Scientist: The target is the Suppressor of fused domain protein from Sporichthya.

Target sequence: MKTPSELIGKHYTDYFGRSHTVFEMDPPSAVTDRVPGLRMLEVTAGKRVDVVSYLTLGCWEAVQSLGVGCEFVFAAREPDVAHLGSLAAAAIAHCGHPDGRLDRGSVVQLDGPWLPGSECDRLLVTLPYPYGPELEHCRWKFRGQNNVARVLWLMPITAGEAAMVALDGIEALEARFEEVGVNFADPARHSAV

Starting binder: MEEYRRNAKILAMQAMKEGKELEGIKNFAEWRLKRFGFTDEEIEEILKEIEERYKKFMEEERQ

The two are predicted to dock like this:
Amino acid sequence: MKTPSELIGKHYTDYFGRSHTVFEMDPPSAVTDRVPGLRMLEVTAGKRVDVVSYLTLGCWEAVQSLGVGCEFVFAAREPDVAHLGSLAAAAIAHCGHPDGRLDRGSVVQLDGPWLPGSECDRLLVTLPYPYGPELEHCRWKFRGQNNVARVLWLMPITAGEAAMVALDGIEALEARFEEVGVNFADPARHSAV
Amino acid sequence: MEEYRRNAKILAMQAMKEGKELEGIKNFAEWRLKRFGFTDEEIEEILKEIEERYKKFMEEERQ
């Protein structure tokens, strides 16, 4: 019998397919005690997705309600171990606090910029737009219960962009992104506001 | 699904700023939206919006 993390892991490999190579990464030590069993994957760019992907396994098992929970994905132009730190911040914020559940529109403050010198020092939890609804939803049945894992995307944002979400809502920020054409795979990008 | 529609337009604008040609932008958007489960009718609407945005973008670049 497969565990939920094994089923979600299979969902990832089925989604990406053979043109992508999956590497299992060591989670940063700061997250290991906070989210026991957390795993992190790096997936190379390939035919289906032309960016590097970082994904969690174990967040669903750590926090779920009546068979509904989530995992996280980050998209990057280039591989960098620094991205694991941002993924860990989301896992801790979601799993490490009784009241800290993340959903679309949640903002997590990072300890510093995603990359040195970047204005992006926060992440925004949103839909996995580069990947589509097929990655977003992993469904399975267990003992007659329907289970769903949502794979939610971690978008690097700036302090000004986070302020816009807090004041005007996520849809206002996304409308601004549409106006300027933001590069979501670049955590070193300039602020849209 | 409205969020994925908006995101397709965000990506189109990014491609325009990178200097990609309209036909390439439309082909990529169409391919992606089909994979996301949009109907042909929805895709036609979105591609028209992308083309209109491209015309505005090119006009603004000449000014």
């Amino acid at each position: 019998m497969k565990t939920p993390s094994e089923l979600i892991g299979k969902h990832y490999t089925d989604y990406f397919g053979r043109s992508h190579t999956v590497f299992e990464m060591d989670p940063p030590s700061a997250v290991t005690d906070r989210v026991p069993g957390l795993r992190m994957l790096e997936v190379t760019a390939g035919k289906r997705v032309d960016v590097v992907s970082y994904l969690t396994l174990g967040c669903w098992e750590a926090v779920q309600s009546l068979g509904v929970g989530c995992e996280f994905v980050f998209a990057a132009r280039e591989p960098d171990v620094a991205h694991l730190g941002s993924l860990a911040a989301a896992a801790i914020a979601h799993c490490g606090h009784p009241d800290g559940r993340l959903d679309r529109g949640s903002v997590v403050q990072l300890d510093g910029p995603w990359l040195p010198g970047s204005e992006c020092d926060r992440l925004l939890v949103t839909l996995p737009y580069p990947y589509g609804p097929e990655l977003e939803h992993c469904r399975w049945k267990f003992r007659g219960q329907n289970n769903v894992a949502r794979v939610l995307w971690l978008m690097p944002i700036t302090a000004g962009e986070a302020a816009m979400v807090a004041l005007d809502g996520i849809e206002a920020l996304e409308a601004r992104f549409e106006e300027v054409g933001v590069n979501f795979a670049d955590p070193a990008r300039h602020s849209a506001v | 699904m409205e969020e994925y529609r908006r995101n397709a337009k965000i990506l189109a604008m990014q491609a325009m700023k990178e200097g990609k040609e309209l036909e390439g932008i439309k082909n990529f958007a169409e391919w992606r939206l089909k994979r996301f489960g949009f109907t042909d009718e929805e895709i036609e609407e979105i591609l028209k919006e992308i083309e209109e945005r491209y015309k505005k973008f090119m006009e603004e670049e000449r000014q």

Colleague: All the structures and binding effects we discuss are predicted by computation, not measured.

Scientist: What does Y4R+I10S+Q14F do to the binder?

Colleague: It ranks worse, so the starting design remains the parent. In the binder's first helix, Tyr4 lies against the target's Leu127, Tyr129, Gly132 and Pro133 and hydrogen-bonds to Glu136. Ile10 meets the target's Phe177, Glu178 and Phe184, and Gln14 its Gly181 and Asn183. The variant cannot be placed reliably. Losing hydrophobic side chains at 4 and 10 is a plausible cause.

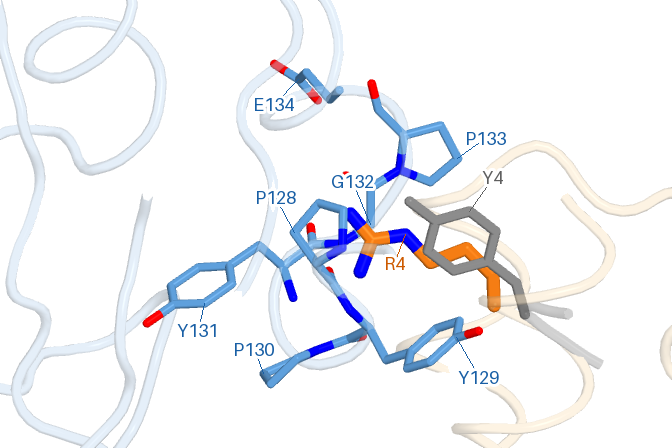
Y4R, laid onto the parent's pose near target Tyr129 and Pro133, with the old side chain gray, the new one orange and target residues blue. Each close-up shows one of several predicted models, with close polar atoms joined by dashes; the discussion ignores those that don't recur across predictions.

Scientist: How about E3P+K9Y+Q14L?

Colleague: That ranks far better and becomes the parent. Pro3 keeps Glu3's contacts with the target's Leu127 and Tyr129 but leaves Arg104. Tyr9 rests against target Glu178 without Lys9's salt bridge, and Leu14 takes over Gln14's contacts. All three swaps make these positions less polar, which may ease their burial, but none can be credited alone.

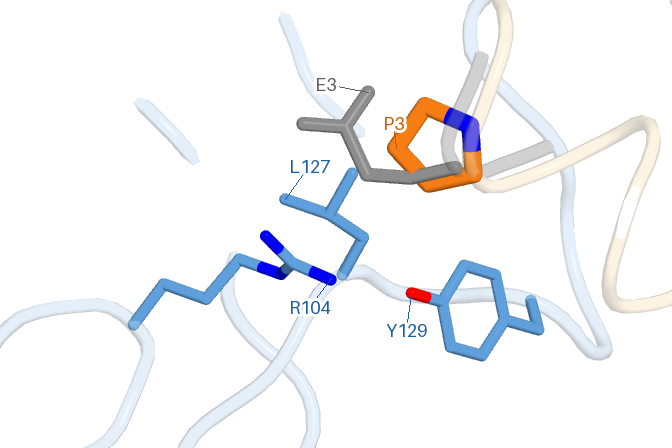
E3P beside target Arg104, Leu127 and Tyr129.

Scientist: And N7F+M13K+R35E?

Colleague: It comes out ahead in the prediction, and all three swaps carry forward. Where Asn7 touches only the target's Tyr129, Phe7 also reaches Pro130 and Phe184, a hydrophobic patch suited to a ring. Lys13 keeps Met13's contact with target Gly181 and adds a hydrogen bond to the Glu179 backbone. In the binder's second helix, Glu35 turns a like-charge encounter with target Arg48 into a salt bridge. Meanwhile, binder Arg32 moves its hydrogen bond from the Tyr129 backbone to that of Pro130.

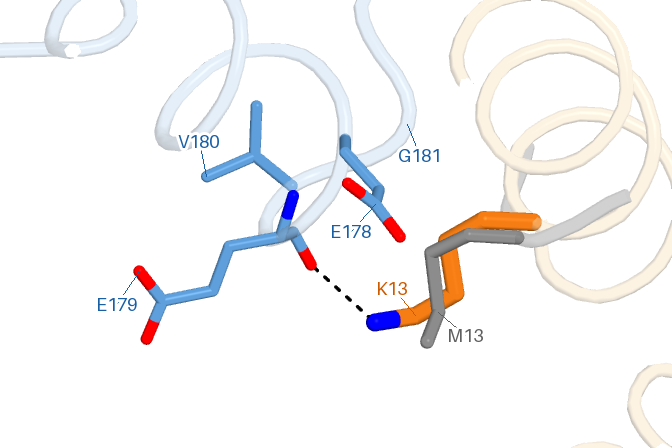
M13K alongside target Glu178, Glu179, Val180 and Gly181.

Scientist: What happens with R6Q+L14F+E35R?

Colleague: Predicted binding is greatly reduced, and the parent stays. Binder Arg6 forms salt bridges with the target's Glu171 and Glu178, whereas neutral Gln6 offers hydrogen bonds to Glu178 and the Glu174 backbone. Arg35 again puts positive charge beside target Arg48. Phe14 adds contact with target Gly181, so the lost charge pairing seems the likelier explanation.

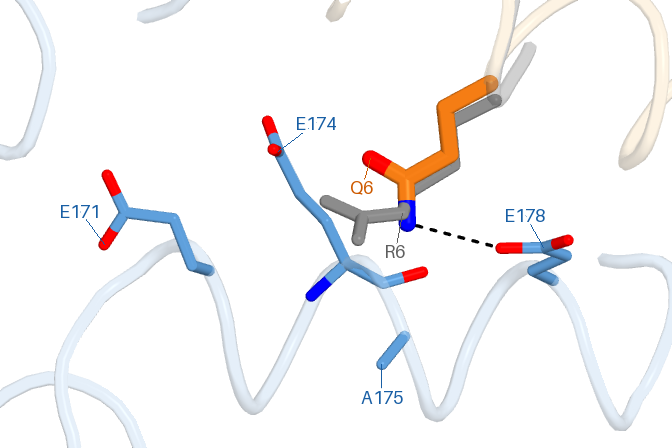
R6Q among target Glu171, Glu174, Ala175 and Glu178.

Scientist: Where does M1F+Y4M+F7L land?

Colleague: Far behind the parent in the prediction, with no trustworthy bound arrangement. Met1, at the binder's tip, normally touches target Pro133. The other swaps remove the rings that meet the target's loop around Tyr129, along with Tyr4's bond to Glu136. Being hydrophobic may not be enough at one of these positions, though the variant cannot say which.

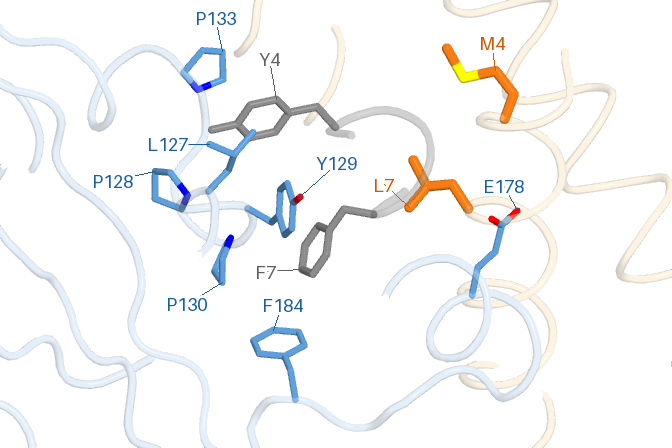
Y4M and F7L, laid onto the parent's pose near target Leu127, Tyr129, Pro133 and Phe184.

Scientist: What about P3E+L14F+R32L?

Colleague: It is much inferior by the score, and the binder shifts on the target. Glu3 still touches the target's Leu127 and Tyr129, and Phe14 still touches Asn183. Leu32, however, cannot make Arg32's hydrogen bond to the target's Pro130 backbone and has no lasting contact. That loss may contribute, as may the bulkier ring at 14.

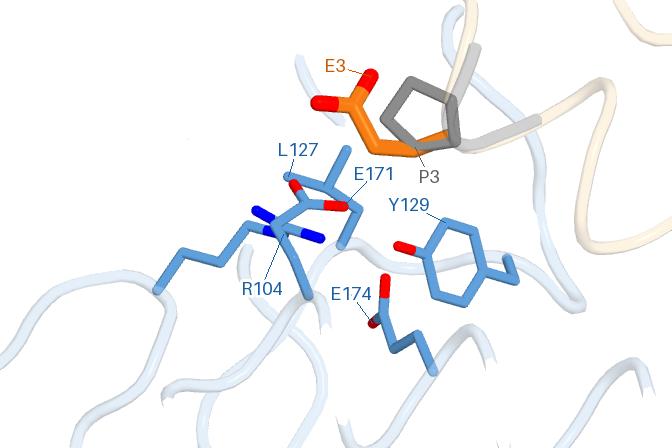
P3E near target Arg104, Leu127 and Tyr129.

Scientist: And the pair P3N+Y4N?

Colleague: It ranks far worse, and its position on the target is uncertain. Pro3 and Tyr4 together cover the target's Leu127 and Tyr129. Small, polar asparagines are probably poor covers for that hydrophobic surface, and Asn4 is likely too short to reach target Glu136.

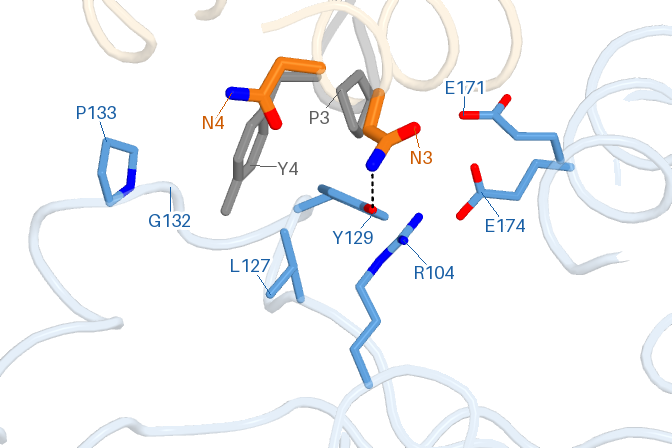
P3N and Y4N by target Leu127, Tyr129, Gly132 and Pro133.

Scientist: How does Y9R+K13N+L14N fare?

Colleague: It falls well behind in the prediction. Arg9 gains a salt bridge to target Glu178, but the shorter Asn13 loses Lys13's hold on Glu179 and Gly181 and only grazes Glu178. Asn14 trades Leu14's contact with target Asn183 for a hydrogen bond to the Val182 backbone. Binder Ile10 also loses Gly181. The new polar bonds apparently do not make up for the lost fit along this loop.

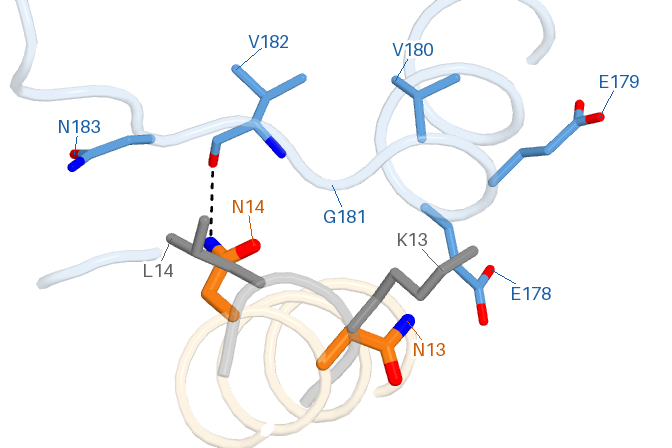
K13N and L14N along the target stretch from Glu178 to Asn183.

Scientist: What comes of A15Q+F36Y?

Colleague: Predicted binding is improved, and this is the new parent. Tyr36, in the second helix, keeps Phe36's contacts with the target's Gly132 and Pro133, while its hydroxyl allows a hydrogen bond to the Tyr129 backbone. Neither alanine nor glutamine at 15 makes steady contact with the target. That points toward Tyr36, although an indirect effect of Gln15 remains possible.

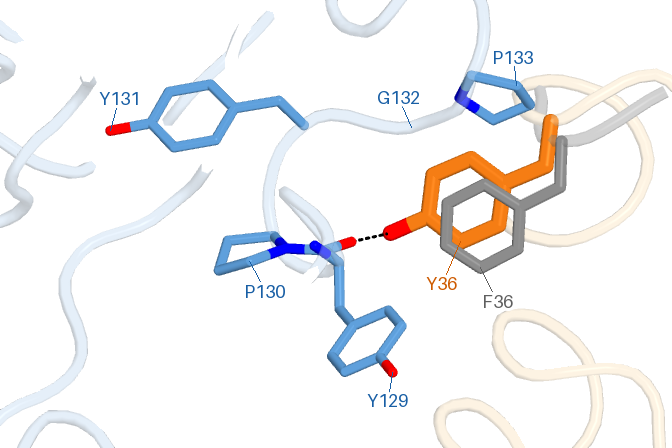
F36Y against the target loop from Tyr129 to Pro133.

Scientist: Next, Y4M+R6S+R32I?

Colleague: This variant ranks far worse, and the prediction gives it no dependable placement. Met4 lacks tyrosine's ring and hydroxyl, and Ser6 lacks the charge and reach to pair with the target's Glu171 and Glu178. Arg32 only brushes the target's Tyr129 and Pro130 in this parent, so I suspect the first two swaps more.

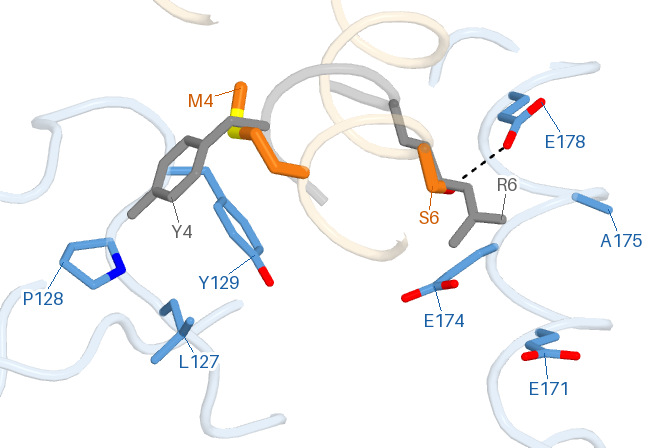
Y4M and R6S near target Leu127, Tyr129, Glu171 and Glu178.

Scientist: What does F7Q+Y36L give?

Colleague: A large reduction in predicted binding. Gln7 retains the target's Tyr129 but loses Pro130 and Phe184. Leu36 still meets the target's Gly132 and Pro133, yet has no hydroxyl for the Tyr129 backbone. Both swaps loosen contact with the same loop, and their effects cannot be separated.

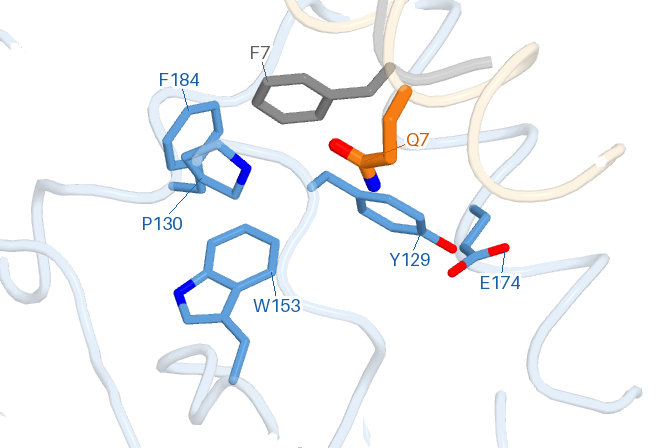
F7Q near target Tyr129, Pro130 and Phe184.

Scientist: How about Y4W+R6V+K17L?

Colleague: By the score it is far inferior. Trp4 keeps the surface Tyr4 covers and adds target Pro128, but loses the hydrogen bond to Glu136. Val6 touches only target Glu174, with the salt bridges gone. Leu17 gives up Lys17's hydrogen bond to the target's Val180 backbone, and binder Pro3 loses Leu127. A larger ring seemingly cannot offset those losses.

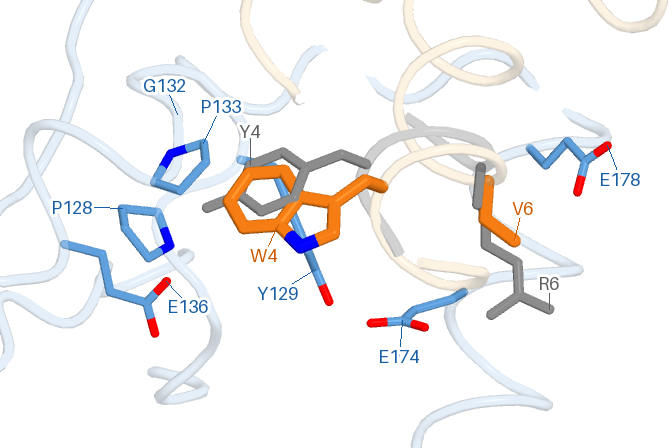
Y4W and R6V with target Pro128, Tyr129, Glu136, Glu174 and Glu178.

Scientist: And P3Y+L11F?

Colleague: It comes out far behind in the prediction. Tyr3 keeps the target's Leu127 and Tyr129 and adds Arg104. Phe11 settles against target Phe184, which Leu11 hardly reaches, and binder Trp31 gains contact with target Arg48. These contacts do not explain the result: touching more of the target need not mean a better design.

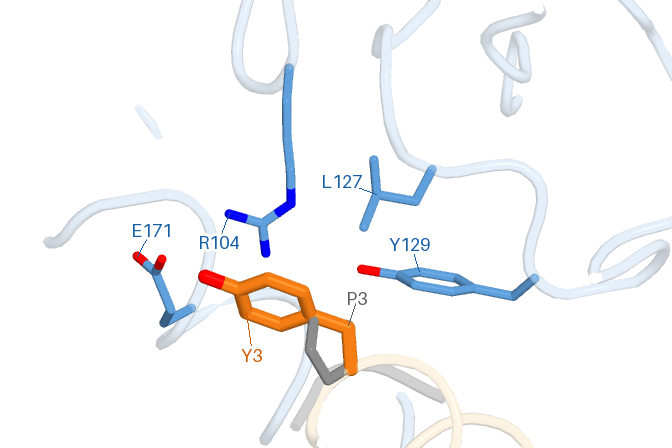
P3Y next to target Arg104, Leu127 and Tyr129.

Scientist: What is the result for Y9L+I10S+K17R?

Colleague: It ranks worse. Leu9 stays against target Glu178, and Arg17 bonds to the target backbone at Gly181 as well as Val180. Ser10 hydrogen-bonds to the target's Phe177 backbone but loses Ile10's snug contact with Phe177 and Gly181, perhaps leaving that spot underfilled. Binder Arg6 also loses Ala175 and ends up near the target's like-charged Arg104.

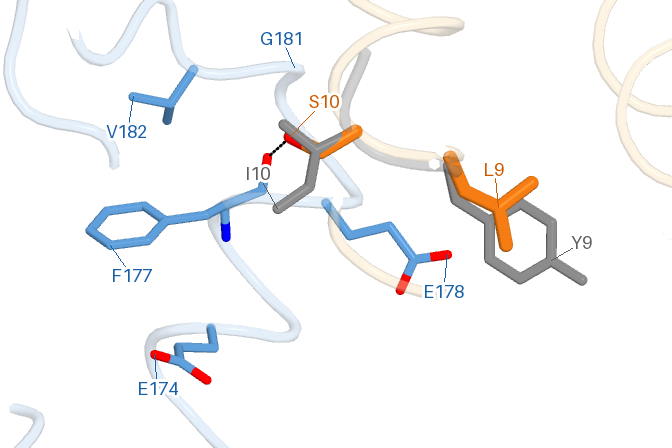
Y9L and I10S by target Phe177, Glu178 and Gly181.

Scientist: What about R6L+F7Q+E35R?

Colleague: Predicted binding drops sharply, and no credible complex emerges. Leu6 cannot pair with the target's glutamates, Gln7 brings a polar group to the patch at Pro130 and Phe184, and Arg35 would face the target's positive Arg48. Any of these could contribute.

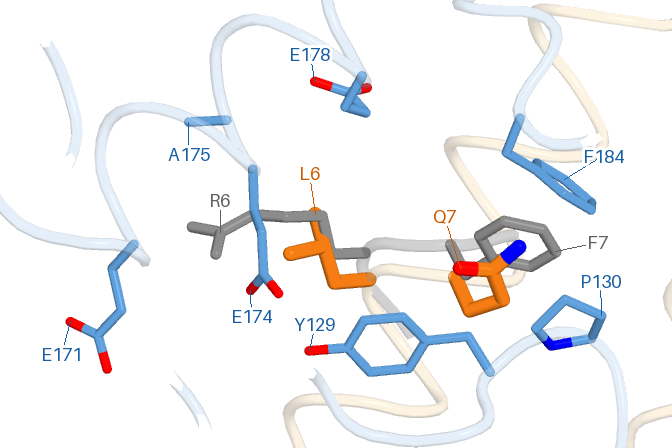
R6L and F7Q near target Tyr129, Pro130, Glu171, Glu178 and Phe184.

Scientist: How does R6H+L14K compare?

Colleague: It ranks far below the parent, and where it would sit is unclear. Histidine is shorter than arginine and mostly neutral, so it probably cannot replace the salt bridges to the target's Glu171 and Glu178. Lys14 also puts a charge where Leu14 lies against target Asn183, so position 6 cannot take all the blame.

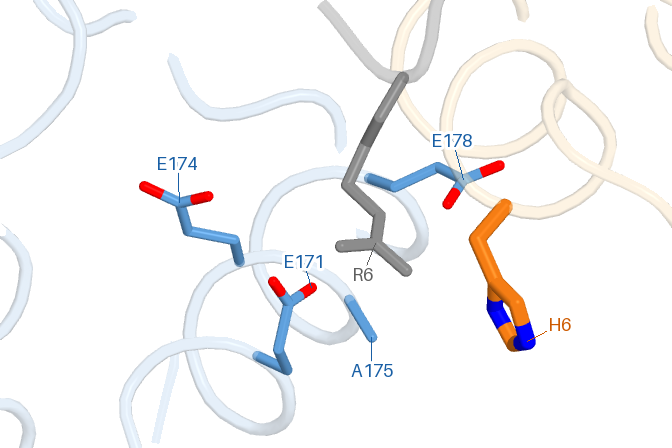
R6H, laid onto the parent's pose among target Glu171, Glu174, Ala175 and Glu178.

Scientist: And K17R+R32V+Y36L?

Colleague: That is much inferior by the score. Arg17 again adds a bond to the target's Gly181 backbone, but Val32 loses Arg32's light touch on the target. Leu36 merely skims the loop from Tyr129 to Pro133, without Tyr36's hydrogen bond. The second helix's weaker contact with this loop is the likely cause.

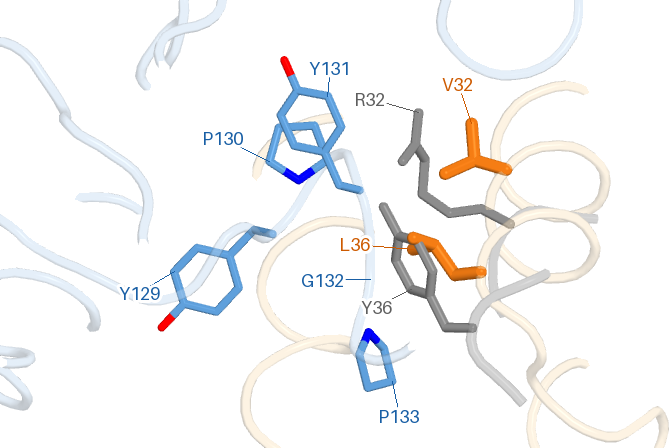
R32V and Y36L facing the target loop from Tyr129 to Pro133.

Scientist: What does P3E+F7L do?

Colleague: Predicted binding is essentially unchanged, so the parent stays. Glu3 keeps target Leu127 but leaves Tyr129. Leu7 lies against both, giving up Pro130 and Phe184. Binder Ala8 picks up Tyr129 and Ile10 picks up Glu174, while Tyr4 loses Gly132 and Pro133. The interface seems able to adjust, which suggests that the large drops seen earlier with P3E or F7L owe more to the accompanying swaps.

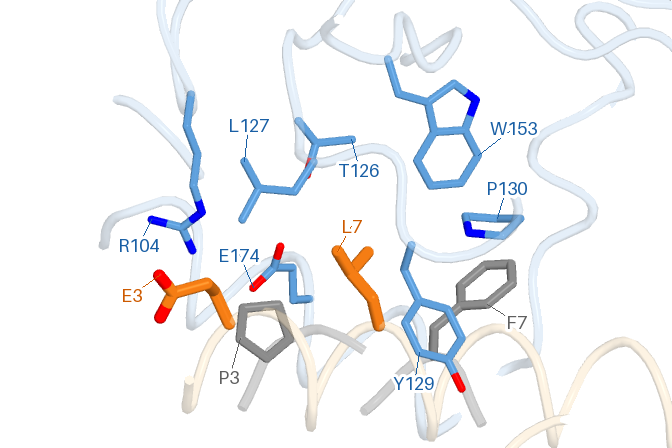
P3E and F7L near target Arg104, Leu127, Tyr129 and Pro130.

Scientist: Which design is best overall?

Colleague: The one carrying E3P+N7F+K9Y+M13K+Q14L+A15Q+R35E+F36Y. It ranks far better than the start, and its interface is predicted with confidence.

Final binder: MEPYRRFAYILAKLQMKEGKELEGIKNFAEWRLKEYGFTDEEIEEILKEIEERYKKFMEEERQ

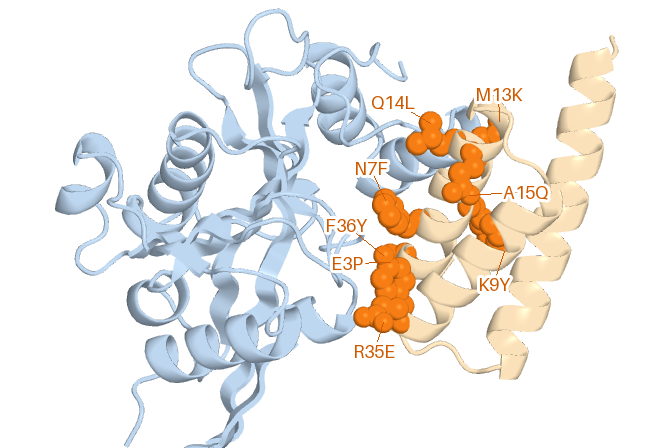
The whole final complex, with the target pale blue, the binder pale orange and side chains that differ from the start as orange spheres.

Scientist: So what does this target want from a binder?

Colleague: The predictions favor close cover of its loop from Leu127 to Pro133, and charges that complement its own. The swaps come in groups, so each preference is an inference.

At that loop, they favor binder Tyr4, whose ring covers the surface while its hydroxyl reaches target Glu136, and Tyr36, which bonds to the Tyr129 backbone. Position 7 suits a hydrophobic side chain, phenylalanine or possibly leucine. Position 3 takes proline, with glutamate tolerated alongside Leu7.

For charge, they favor binder Arg6 against the target's Glu171 and Glu178, supported by Arg53 from the third helix, and Glu35 opposite target Arg48. Along the target's Phe177 to Asn183, they favor Tyr9, Ile10 and Leu14 for nonpolar contact, with Lys13 and Lys17 reaching the backbone.

Every variant that replaces Tyr4, Arg6 or Arg32 ranks worse, though Arg32's contact is faint in the final design. The predictions also argue against small or polar side chains at 7 and 10, leucine at 36, a return to positive charge at 35, and adding bulk at 3 and 11 together just to gain contact.